Fitting a helical minibinder to a bacterial cupin

The site on this target, Cupin from Janthinobacterium psychrotolerans, poses a problem of mixed chemistry. Its helices expose leucines and aromatic rings, which are best covered by nonpolar side chains. Close by lie histidines and charged groups, which are costly to bury without polar partners. An 83-residue minibinder has to accommodate both with two helices.

The target sequence is: MPGWCATVGLLFEEAHMAAAGHEMLLKRLCEVLIVQLLRHALQHQLISSTALPGASDPALGKAMQAMRTHPGGKWSVAELAALCGMSRSRFARQFHAVVGCPPAQYLNSLRIARAGELLRQGKLVQDIALEVGYSNQPAFTRALRAATQLSPRDWLARNGSGLPG

The starting binder is: PLTPEERRERRKRRALRFLREMKEEIIDARRALRRRRREVRRRLARGPSPRDRRRLRSIELAIELLSEVKDRIEILEAAVRAQ

This is the structural model for those sequences.
Amino acid sequence: MPGWCATVGLLFEEAHMAAAGHEMLLKRLCEVLIVQLLRHALQHQLISSTALPGASDPALGKAMQAMRTHPGGKWSVAELAALCGMSRSRFARQFHAVVGCPPAQYLNSLRIARAGELLRQGKLVQDIALEVGYSNQPAFTRALRAATQLSPRDWLARNGSGLPG
Amino acid sequence: PLTPEERRERRKRRALRFLREMKEEIIDARRALRRRRREVRRRLARGPSPRDRRRLRSIELAIELLSEVKDRIEILEAAVRAQ
């Protein structure tokens, strides 16, 4: 059994128990999962070894959480840096070192993930584009194609029904 | 023997398989937590319970944290596919 399977199990059990200190323990278990993910990525040369020391940076977590909670928001580097108490240049450098990509690319990935959920619900592509923060449908389509190599229709055909391709 | 390009493609496939497996476990855990959340919400609709309110907050936090990990996995998947 991979170690991350055990960590997910512990997180699930802790959420159910809601004992004293549950919030603190849940956050630490999530940090463990992130480290396990980053170790795997390093083993397959997806990120540099310099990303591991920053995997649990709480300041960067604020920016990531803000973007995850509101992917349709207009997030600038200046706003994200301010959330972290950092200069723009320090934030951009440290975010890339820890997360493995620039903040804009991270935001686009969150927007694509949210758009995928909305596509499965049958929402119109033009409505999805605006909901997840793109200026128009062509901007969303370009971003989806850049991230997945697929149009929204092709993406849905491969991912929407759960059927194998 | 594999060419350098074939070795890169094999590493890429292994990486995507591992990322998918971890993501699926996280999705399954979130699904189970959402079922538990519905049960707790039903109990709270029938009457106030400080224990159930605490449990609800705990479950919602766990779902949020697992979503952070899922988002990280999806970023790595996109990066791998762009290679």

All structures and binding outcomes here are computed predictions, with no experiment behind them. Each variant mutates the parent, meaning the best binder so far. Mutations come in groups, so explanations for any one of them are inferences.

Q: In R36L/R72V, binder Arg36 starts out hydrogen-bonded to target His16, and Arg72 lies against target Ile34 and Met64. Does predicted binding drop?

A: Yes, sharply. Leu36 meets target Phe12 and His16, while Val72 touches Leu37 instead of its former partners. The binder shifts, and its Glu68 loses a salt bridge to target Arg68. Valine may be too short to replace arginine's long stem. The starting design stays the parent.

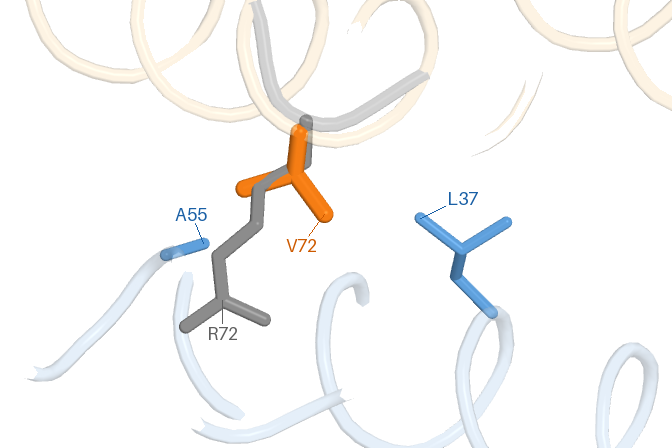
R72V near target Leu37 and Ala55, with the old binder overlaid on the new pose, the old side chain gray, the new one orange and target residues blue. Only one of the repeated predictions is pictured each time, with dashes for its possible hydrogen bonds; some don't hold up in repeat predictions, and the text doesn't count them.

Q: R55K/L61G/I75V changes Arg55, which bonds to the backbone of target His16; Leu61, against target Glu23 and Leu26; and Ile75, against target Cys101 and Tyr106. Should we expect a gain in binding?

A: No, predicted binding falls steeply, and no reliable pose emerges. With no new contacts to inspect, one plausible cause is glycine, which removes a nonpolar side chain and tends to weaken a helix.

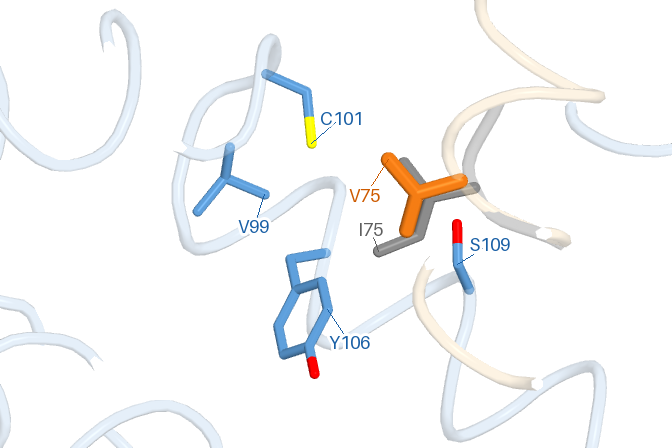
I75V overlaid on the parent's pose, near target Val99, Cys101, Tyr106 and Ser109.

Q: A15F/M22R/R36L replaces Ala15, beside target His44 and Leu46; Met22, on target Trp4 and Leu37; and Arg36, bonded to target His16. What verdict would you give?

A: Favourable; predicted binding goes up, and this becomes the parent. Phe15 reaches target His40, Ala41 and Leu46, and Leu36 stays against His16. Arg22 rests on target Trp4, which also gains a hydrogen bond from binder Glu25 and contact with Ile26. That fuller setting for the tryptophan may help. R36L has now appeared in both a loss and a gain, so it does not decide the outcome alone.

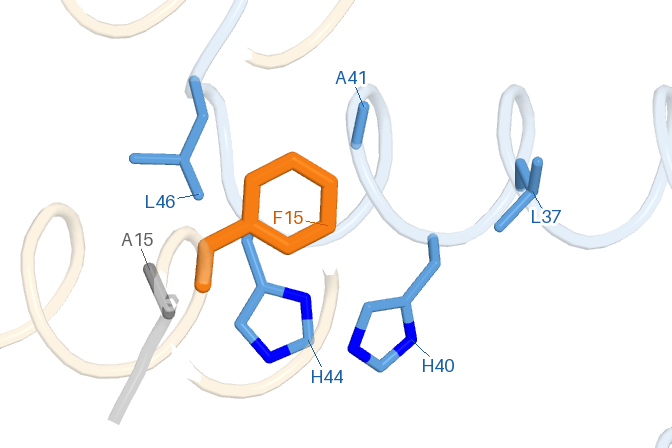
A15F among target Leu37, His40, Ala41, His44 and Leu46.

Q: Judge R22M/I73F/A78K, where Arg22 touches target Trp4, Ile73 touches target Leu37, and Ala78 has no lasting partner. Does modelled binding drop?

A: Yes, heavily, leaving no dependable pose. The starting design docked with Met22, so suspicion leans toward the other mutations. A rigid phenyl ring at 73 could crowd target Leu37.

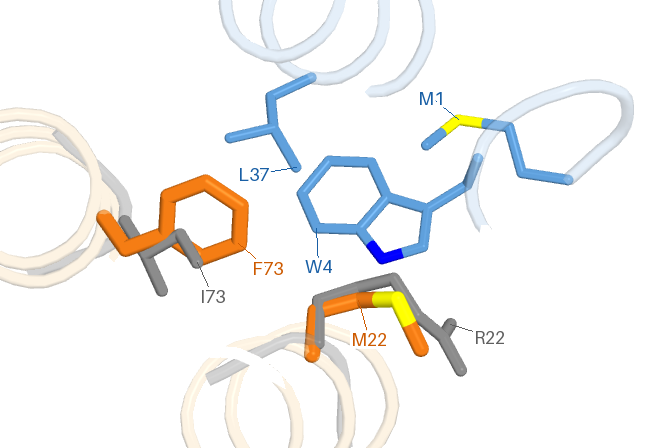
I73F and R22M overlaid on the parent's pose, near target Met1, Trp4 and Leu37.

Q: R22W/L66S/D71Q alters Arg22 on target Trp4, Leu66 on target Leu11, and Asp71, which grazes target Arg68 and Leu110. Is this a predicted gain-of-binding variant?

A: No, it is a large predicted loss, and its placement on the target is uncertain. Serine probably leaves target Leu11 poorly covered, though tryptophan's bulk or the loss of aspartate's charge could also matter.

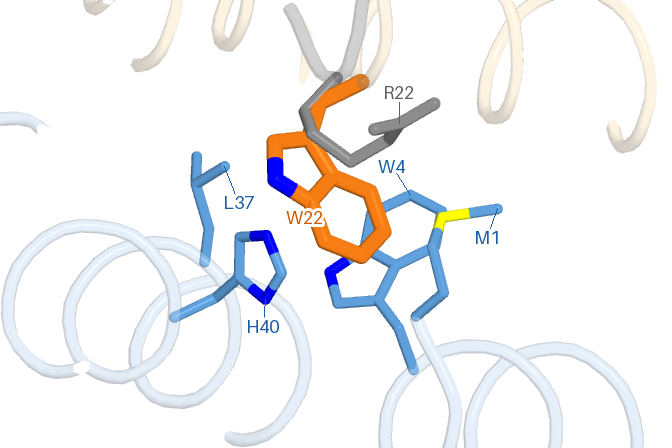
R22W with target Met1, Trp4, Leu37 and His40.

Q: In K12Y/I59V/L61R, Lys12 has no regular partner, Ile59 brushes target Ala15, and Leu61 lies on target Glu23 and Leu26. How would you rate it?

A: Very unfavourable; computed binding goes far down. Yet Arg61 keeps both neighbours and adds a salt bridge to target Glu23, Val59 settles against target Ala15, and Tyr12 grazes target Leu46. These contacts do not explain the loss, although a charge beside target Leu26 may cost more than the bridge returns.

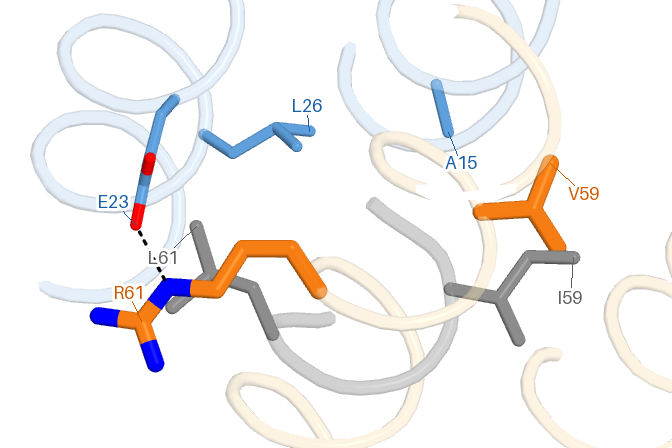
L61R and I59V with target Ala15, Glu23 and Leu26.

Q: Consider F15Y/V69I, with Phe15 against target His40, Ala41 and Leu46, and Val69 against target Cys30 and Leu33. Does predicted binding fall?

A: Yes, it drops. Both replacements keep those contacts, and Tyr15 adds a hydrogen bond to the backbone of target Leu37. The hydroxyl may not recoup the cost of shedding water, or Ile69 may fit too tightly.

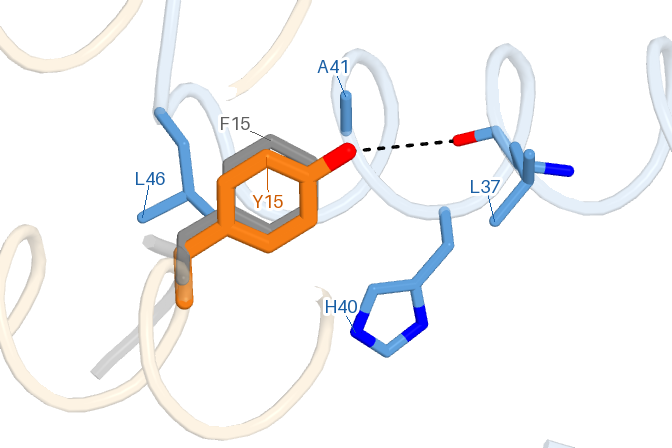
F15Y with target Leu37, His40, Ala41 and Leu46.

Q: A32M/R55S changes Ala32, on target Phe12, and Arg55, bonded to the backbone of target His16. Should it count as a gain?

A: No, it is predicted to lose binding. Met32 still meets target Phe12, but Ser55 only skims target Ala15, His16 and Ala18. Serine seems too short to maintain the backbone bond.

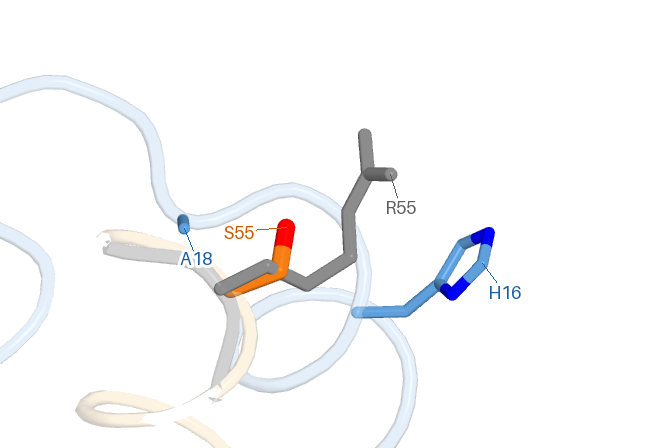
R55S near target His16 and Ala18, with the old binder overlaid on the new pose.

Q: F18Q/A62P/D71Q replaces Phe18, on target Met1 and His40; Ala62, on target Leu26; and Asp71, just touching target Arg68 and Leu110. What is your verdict?

A: Strongly unfavourable for predicted binding. Gln18 hydrogen-bonds to target His40 but leaves Met1, Pro62 touches target Ala15 and Leu26, and Gln71 grazes target Arg68. The binder moves, and its Ser58 slips off target Ala15 and Ala18. Proline lacks the backbone hydrogen a helix needs and may distort this stretch.

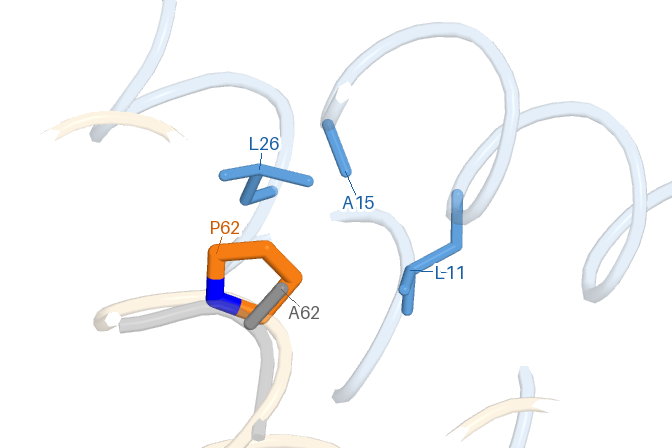
A62P near target Leu11, Ala15 and Leu26, with the old binder overlaid on the new pose.

Q: Judge F15Y/E25I/L33D. Phe15 contacts target His40, Ala41 and Leu46, Glu25 hydrogen-bonds to target Trp4, and Leu33 covers target Phe12. Is binding expected to drop?

A: Yes, the prediction declines. Tyr15 bonds to the backbone of target Leu37 and Ala41, and Ile25 trades its hydrogen bond for nonpolar contact with target Trp4 and Val8. Asp33 puts a carboxylate against target Phe12, probably a poor match for that ring.

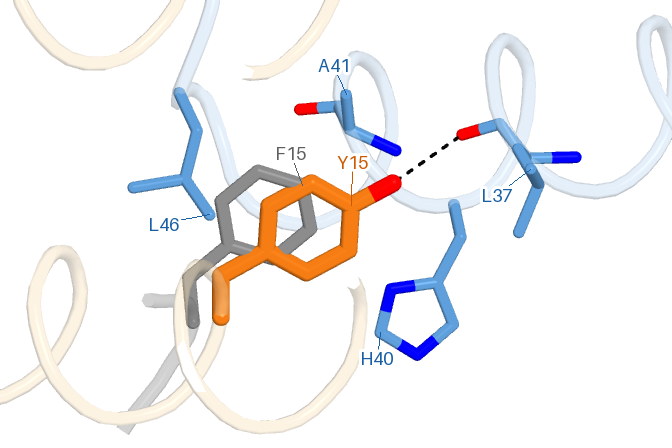
F15Y beside target Leu37, His40, Ala41 and Leu46.

Q: In L33G/E64D, Leu33 rests on target Phe12 and Glu64 makes no persistent contact. Would you expect stronger binding?

A: No, predicted binding is much weaker. Gly33 hardly reaches target Phe12, binder Leu36 leaves target His16, and Ser58 loses a hydrogen bond to target His22. Asp64 still has no partner, so uncovering the ring is the likelier cause, though both mutations could also loosen their helices.

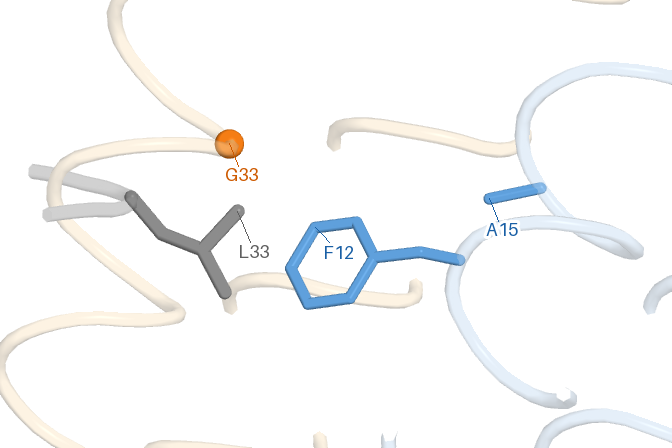
L33G with target Phe12 and Ala15.

Q: S58V/A62L changes Ala62, on target Leu26, and Ser58, which nestles among target Ala15, Ala18 and His22, bonding to the Ala15 backbone and to His22. How does it fare?

A: Unfavourably; modelled binding goes down. Val58 touches target Ala15 and His22 without either bond, and Leu62 meets target Leu11 instead of Leu26. The pose changes, and binder Arg55 loses its backbone bond. This stretch appears to suit small residues.

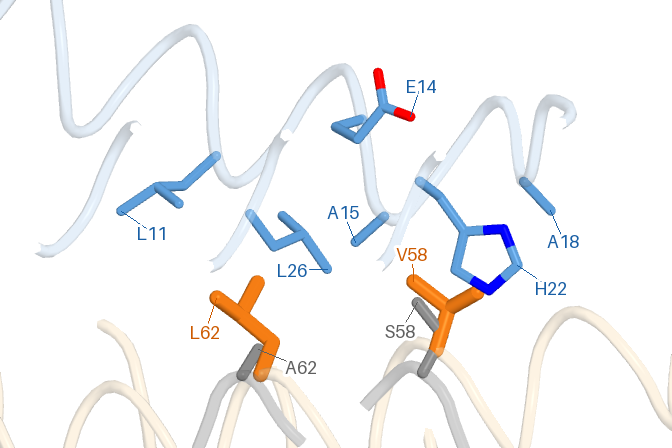
S58V and A62L with target Leu11, Glu14, Ala15, Ala18, His22 and Leu26.

Q: Take F15I/L66E, where Phe15 meets target His40, Ala41 and Leu46, and Leu66 meets target Leu11. Does computed binding drop?

A: Yes, by a wide margin. Ile15 touches target His44 and Leu46, while Glu66 makes only glancing contact with target Leu11 and Cys30. As with the earlier serine, a polar group at 66 probably suits this greasy patch badly.

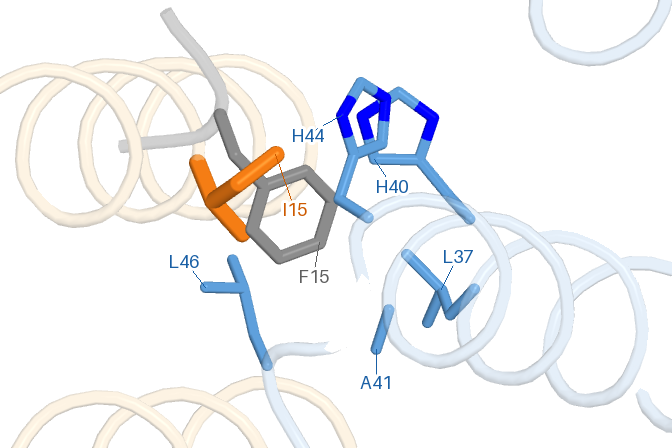
F15I among target Leu37, His40, Ala41, His44 and Leu46.

Q: S67N/E77Q/V80I alters Ser67 and Glu77, neither in regular contact, and Val80, which just brushes target Leu46. Should this be considered a gain-of-binding variant?

A: Yes, it gains predicted binding and becomes the parent. Ile80 sits properly against target Leu46, while Asn67 and Gln77 remain without steady partners. Binder Leu76 picks up target Leu38, and Arg11 and Gln83 bond to the backbone of target His44 and Leu46, respectively. Isoleucine's extra carbon may help seat this end of the helix.

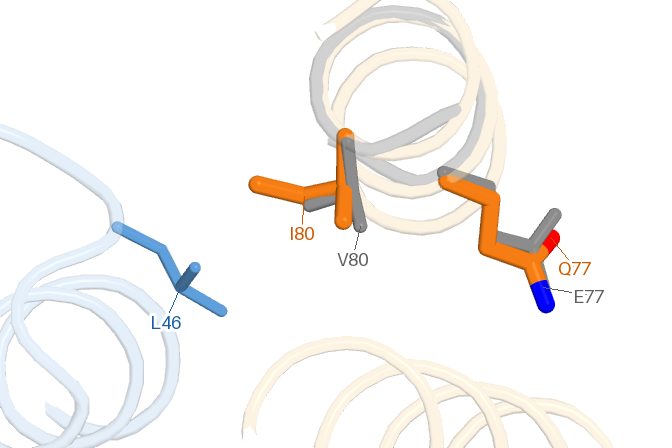
V80I and E77Q with target Leu46, the old binder overlaid on the new pose.

Q: In F15Y/L36Q, Phe15 lies against target His40, Ala41 and Leu46, and Leu36 against target His16. What verdict would you give?

A: Unfavourable; predicted binding decreases. Tyr15 again bonds to the backbone of target Leu37 and Ala41, but Gln36 only skims target Phe12 and His16, and the binder shifts. Tyrosine at 15 has now accompanied three losses despite its added bonds, though never as the sole mutation.

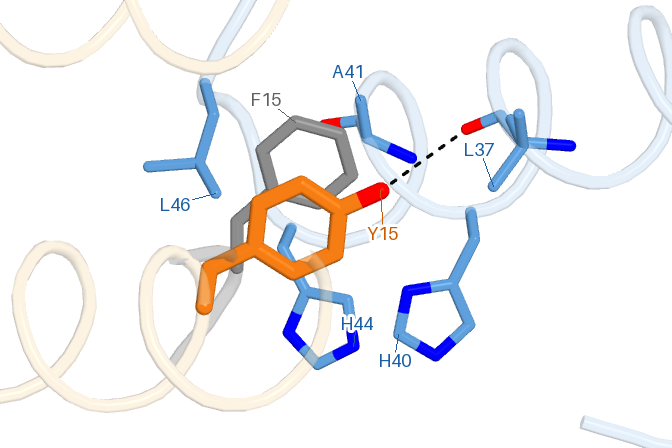
F15Y with target Leu37, His40, Ala41, His44 and Leu46.

Q: Judge F15G/A32G, which changes Phe15, on target His40, Ala41 and Leu46, and Ala32, on target Phe12. Does predicted binding drop?

A: No, it climbs, making this the parent. The glycines scarcely touch target Leu46 and Phe12, respectively. The binder repositions and its Asp71 forms a salt bridge with target Arg68. Less bulk may let the helices settle, but the same bridge appeared in the previous, losing variant, so the contacts leave the gain unexplained. The Phe15 ring is evidently dispensable here.

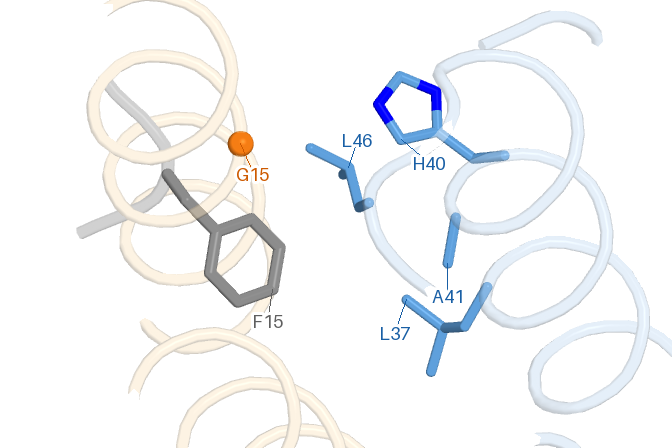
F15G with target Leu37, His40, Ala41 and Leu46.

Q: E25S/L65K/A78F replaces Glu25, bonded to target Trp4; Leu65, across target Leu26, Lys27 and Cys30; and Ala78, with no steady partner. Is a gain expected?

A: No, it loses modelled binding. Ser25 retains the bond, and Phe78 reaches target Val99, Cys101 and Tyr106. Lys65, however, leaves target Leu26 and brings a positive charge beside target Lys27, which may outweigh the new packing.

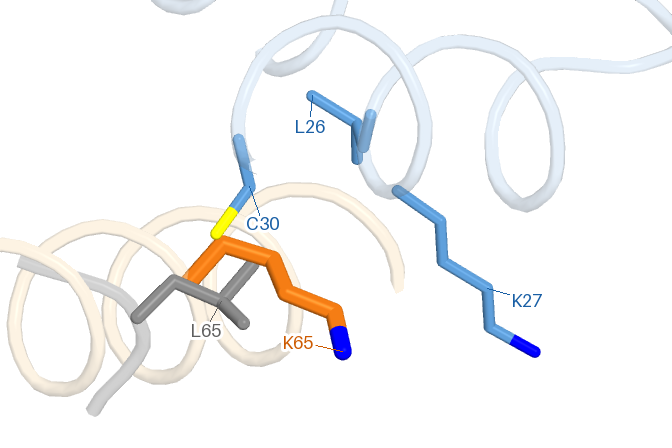
L65K with target Leu26, Lys27 and Cys30.

Q: In L19K/R54K/E68D, Leu19 grazes target Leu37, Arg54 grazes target Ala18 and His22, and Glu68 lies on target Ile34. How would you rate it?

A: Unfavourable; predicted binding slips back. Lys19 bonds to target His40 and the Leu37 backbone, Lys54 bonds to the target Ala18 backbone, and Asp68 pairs with target Arg68. Asp68 no longer covers target Ile34, though, and binder Gln83 loses its backbone bond. The new polar contacts may not repay their loss of water.

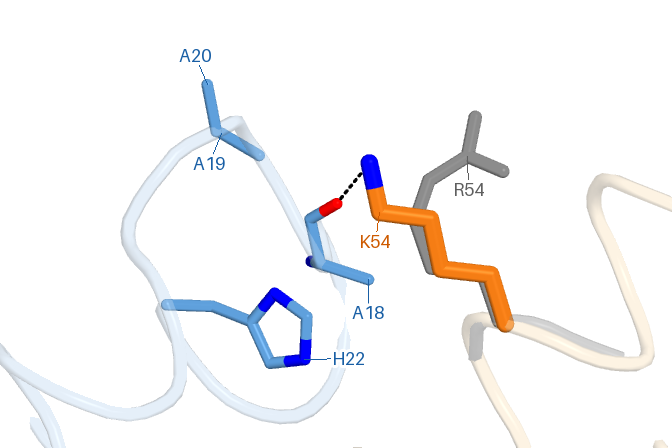
R54K near target Ala18, Ala19, Ala20 and His22, with the old binder overlaid on the new pose.

The best design overall is the F15G/A32G variant, which carries A15G/M22R/A32G/R36L/S67N/E77Q/V80I relative to the start. Its predicted binding is far better than the starting design's, and its interface is modelled with confidence.

Its sequence is: PLTPEERRERRKRRGLRFLRERKEEIIDARRGLRRLRREVRRRLARGPSPRDRRRLRSIELAIELLNEVKDRIEILQAAIRAQ

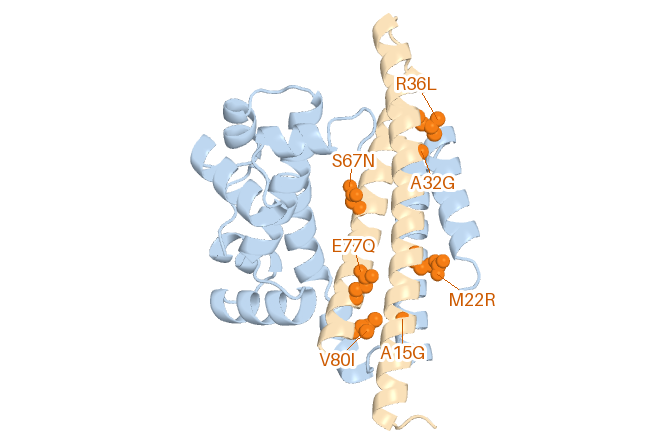
The final complex, with the target pale blue, the binder pale orange and side chains that differ from the start as orange spheres.

For this target, the predictions favor a nonpolar strip along the binder's second helix: Leu61 and Leu65 over target Leu26, Leu66 on target Leu11, Val69 on target Leu33, Ile73 and Leu76 on target Leu37, and Ile80 on target Leu46. On the first helix, Leu33 and Leu36 cover target Phe12, Phe18 meets target Met1 and His40, and Arg22, Glu25 and Ile26 surround target Trp4.

The preferred design also keeps a long arginine at binder position 55 and a small serine at 58 to bond to the target backbone, with Asp71 opposite target Arg68. It has alanine at 62, a long side chain at 72 against target Ile34, and glycine at 15 and 32, a pair tested only together.

The predictions argue against glycine or charge at binder positions 33 and 61, polar residues at 65 and 66, proline or leucine at 62, and tyrosine at 15, though each was tried alongside other mutations. Above all, they favor keeping the target's nonpolar patches covered, since extra hydrogen bonds and salt bridges repeatedly came with weaker predicted binding.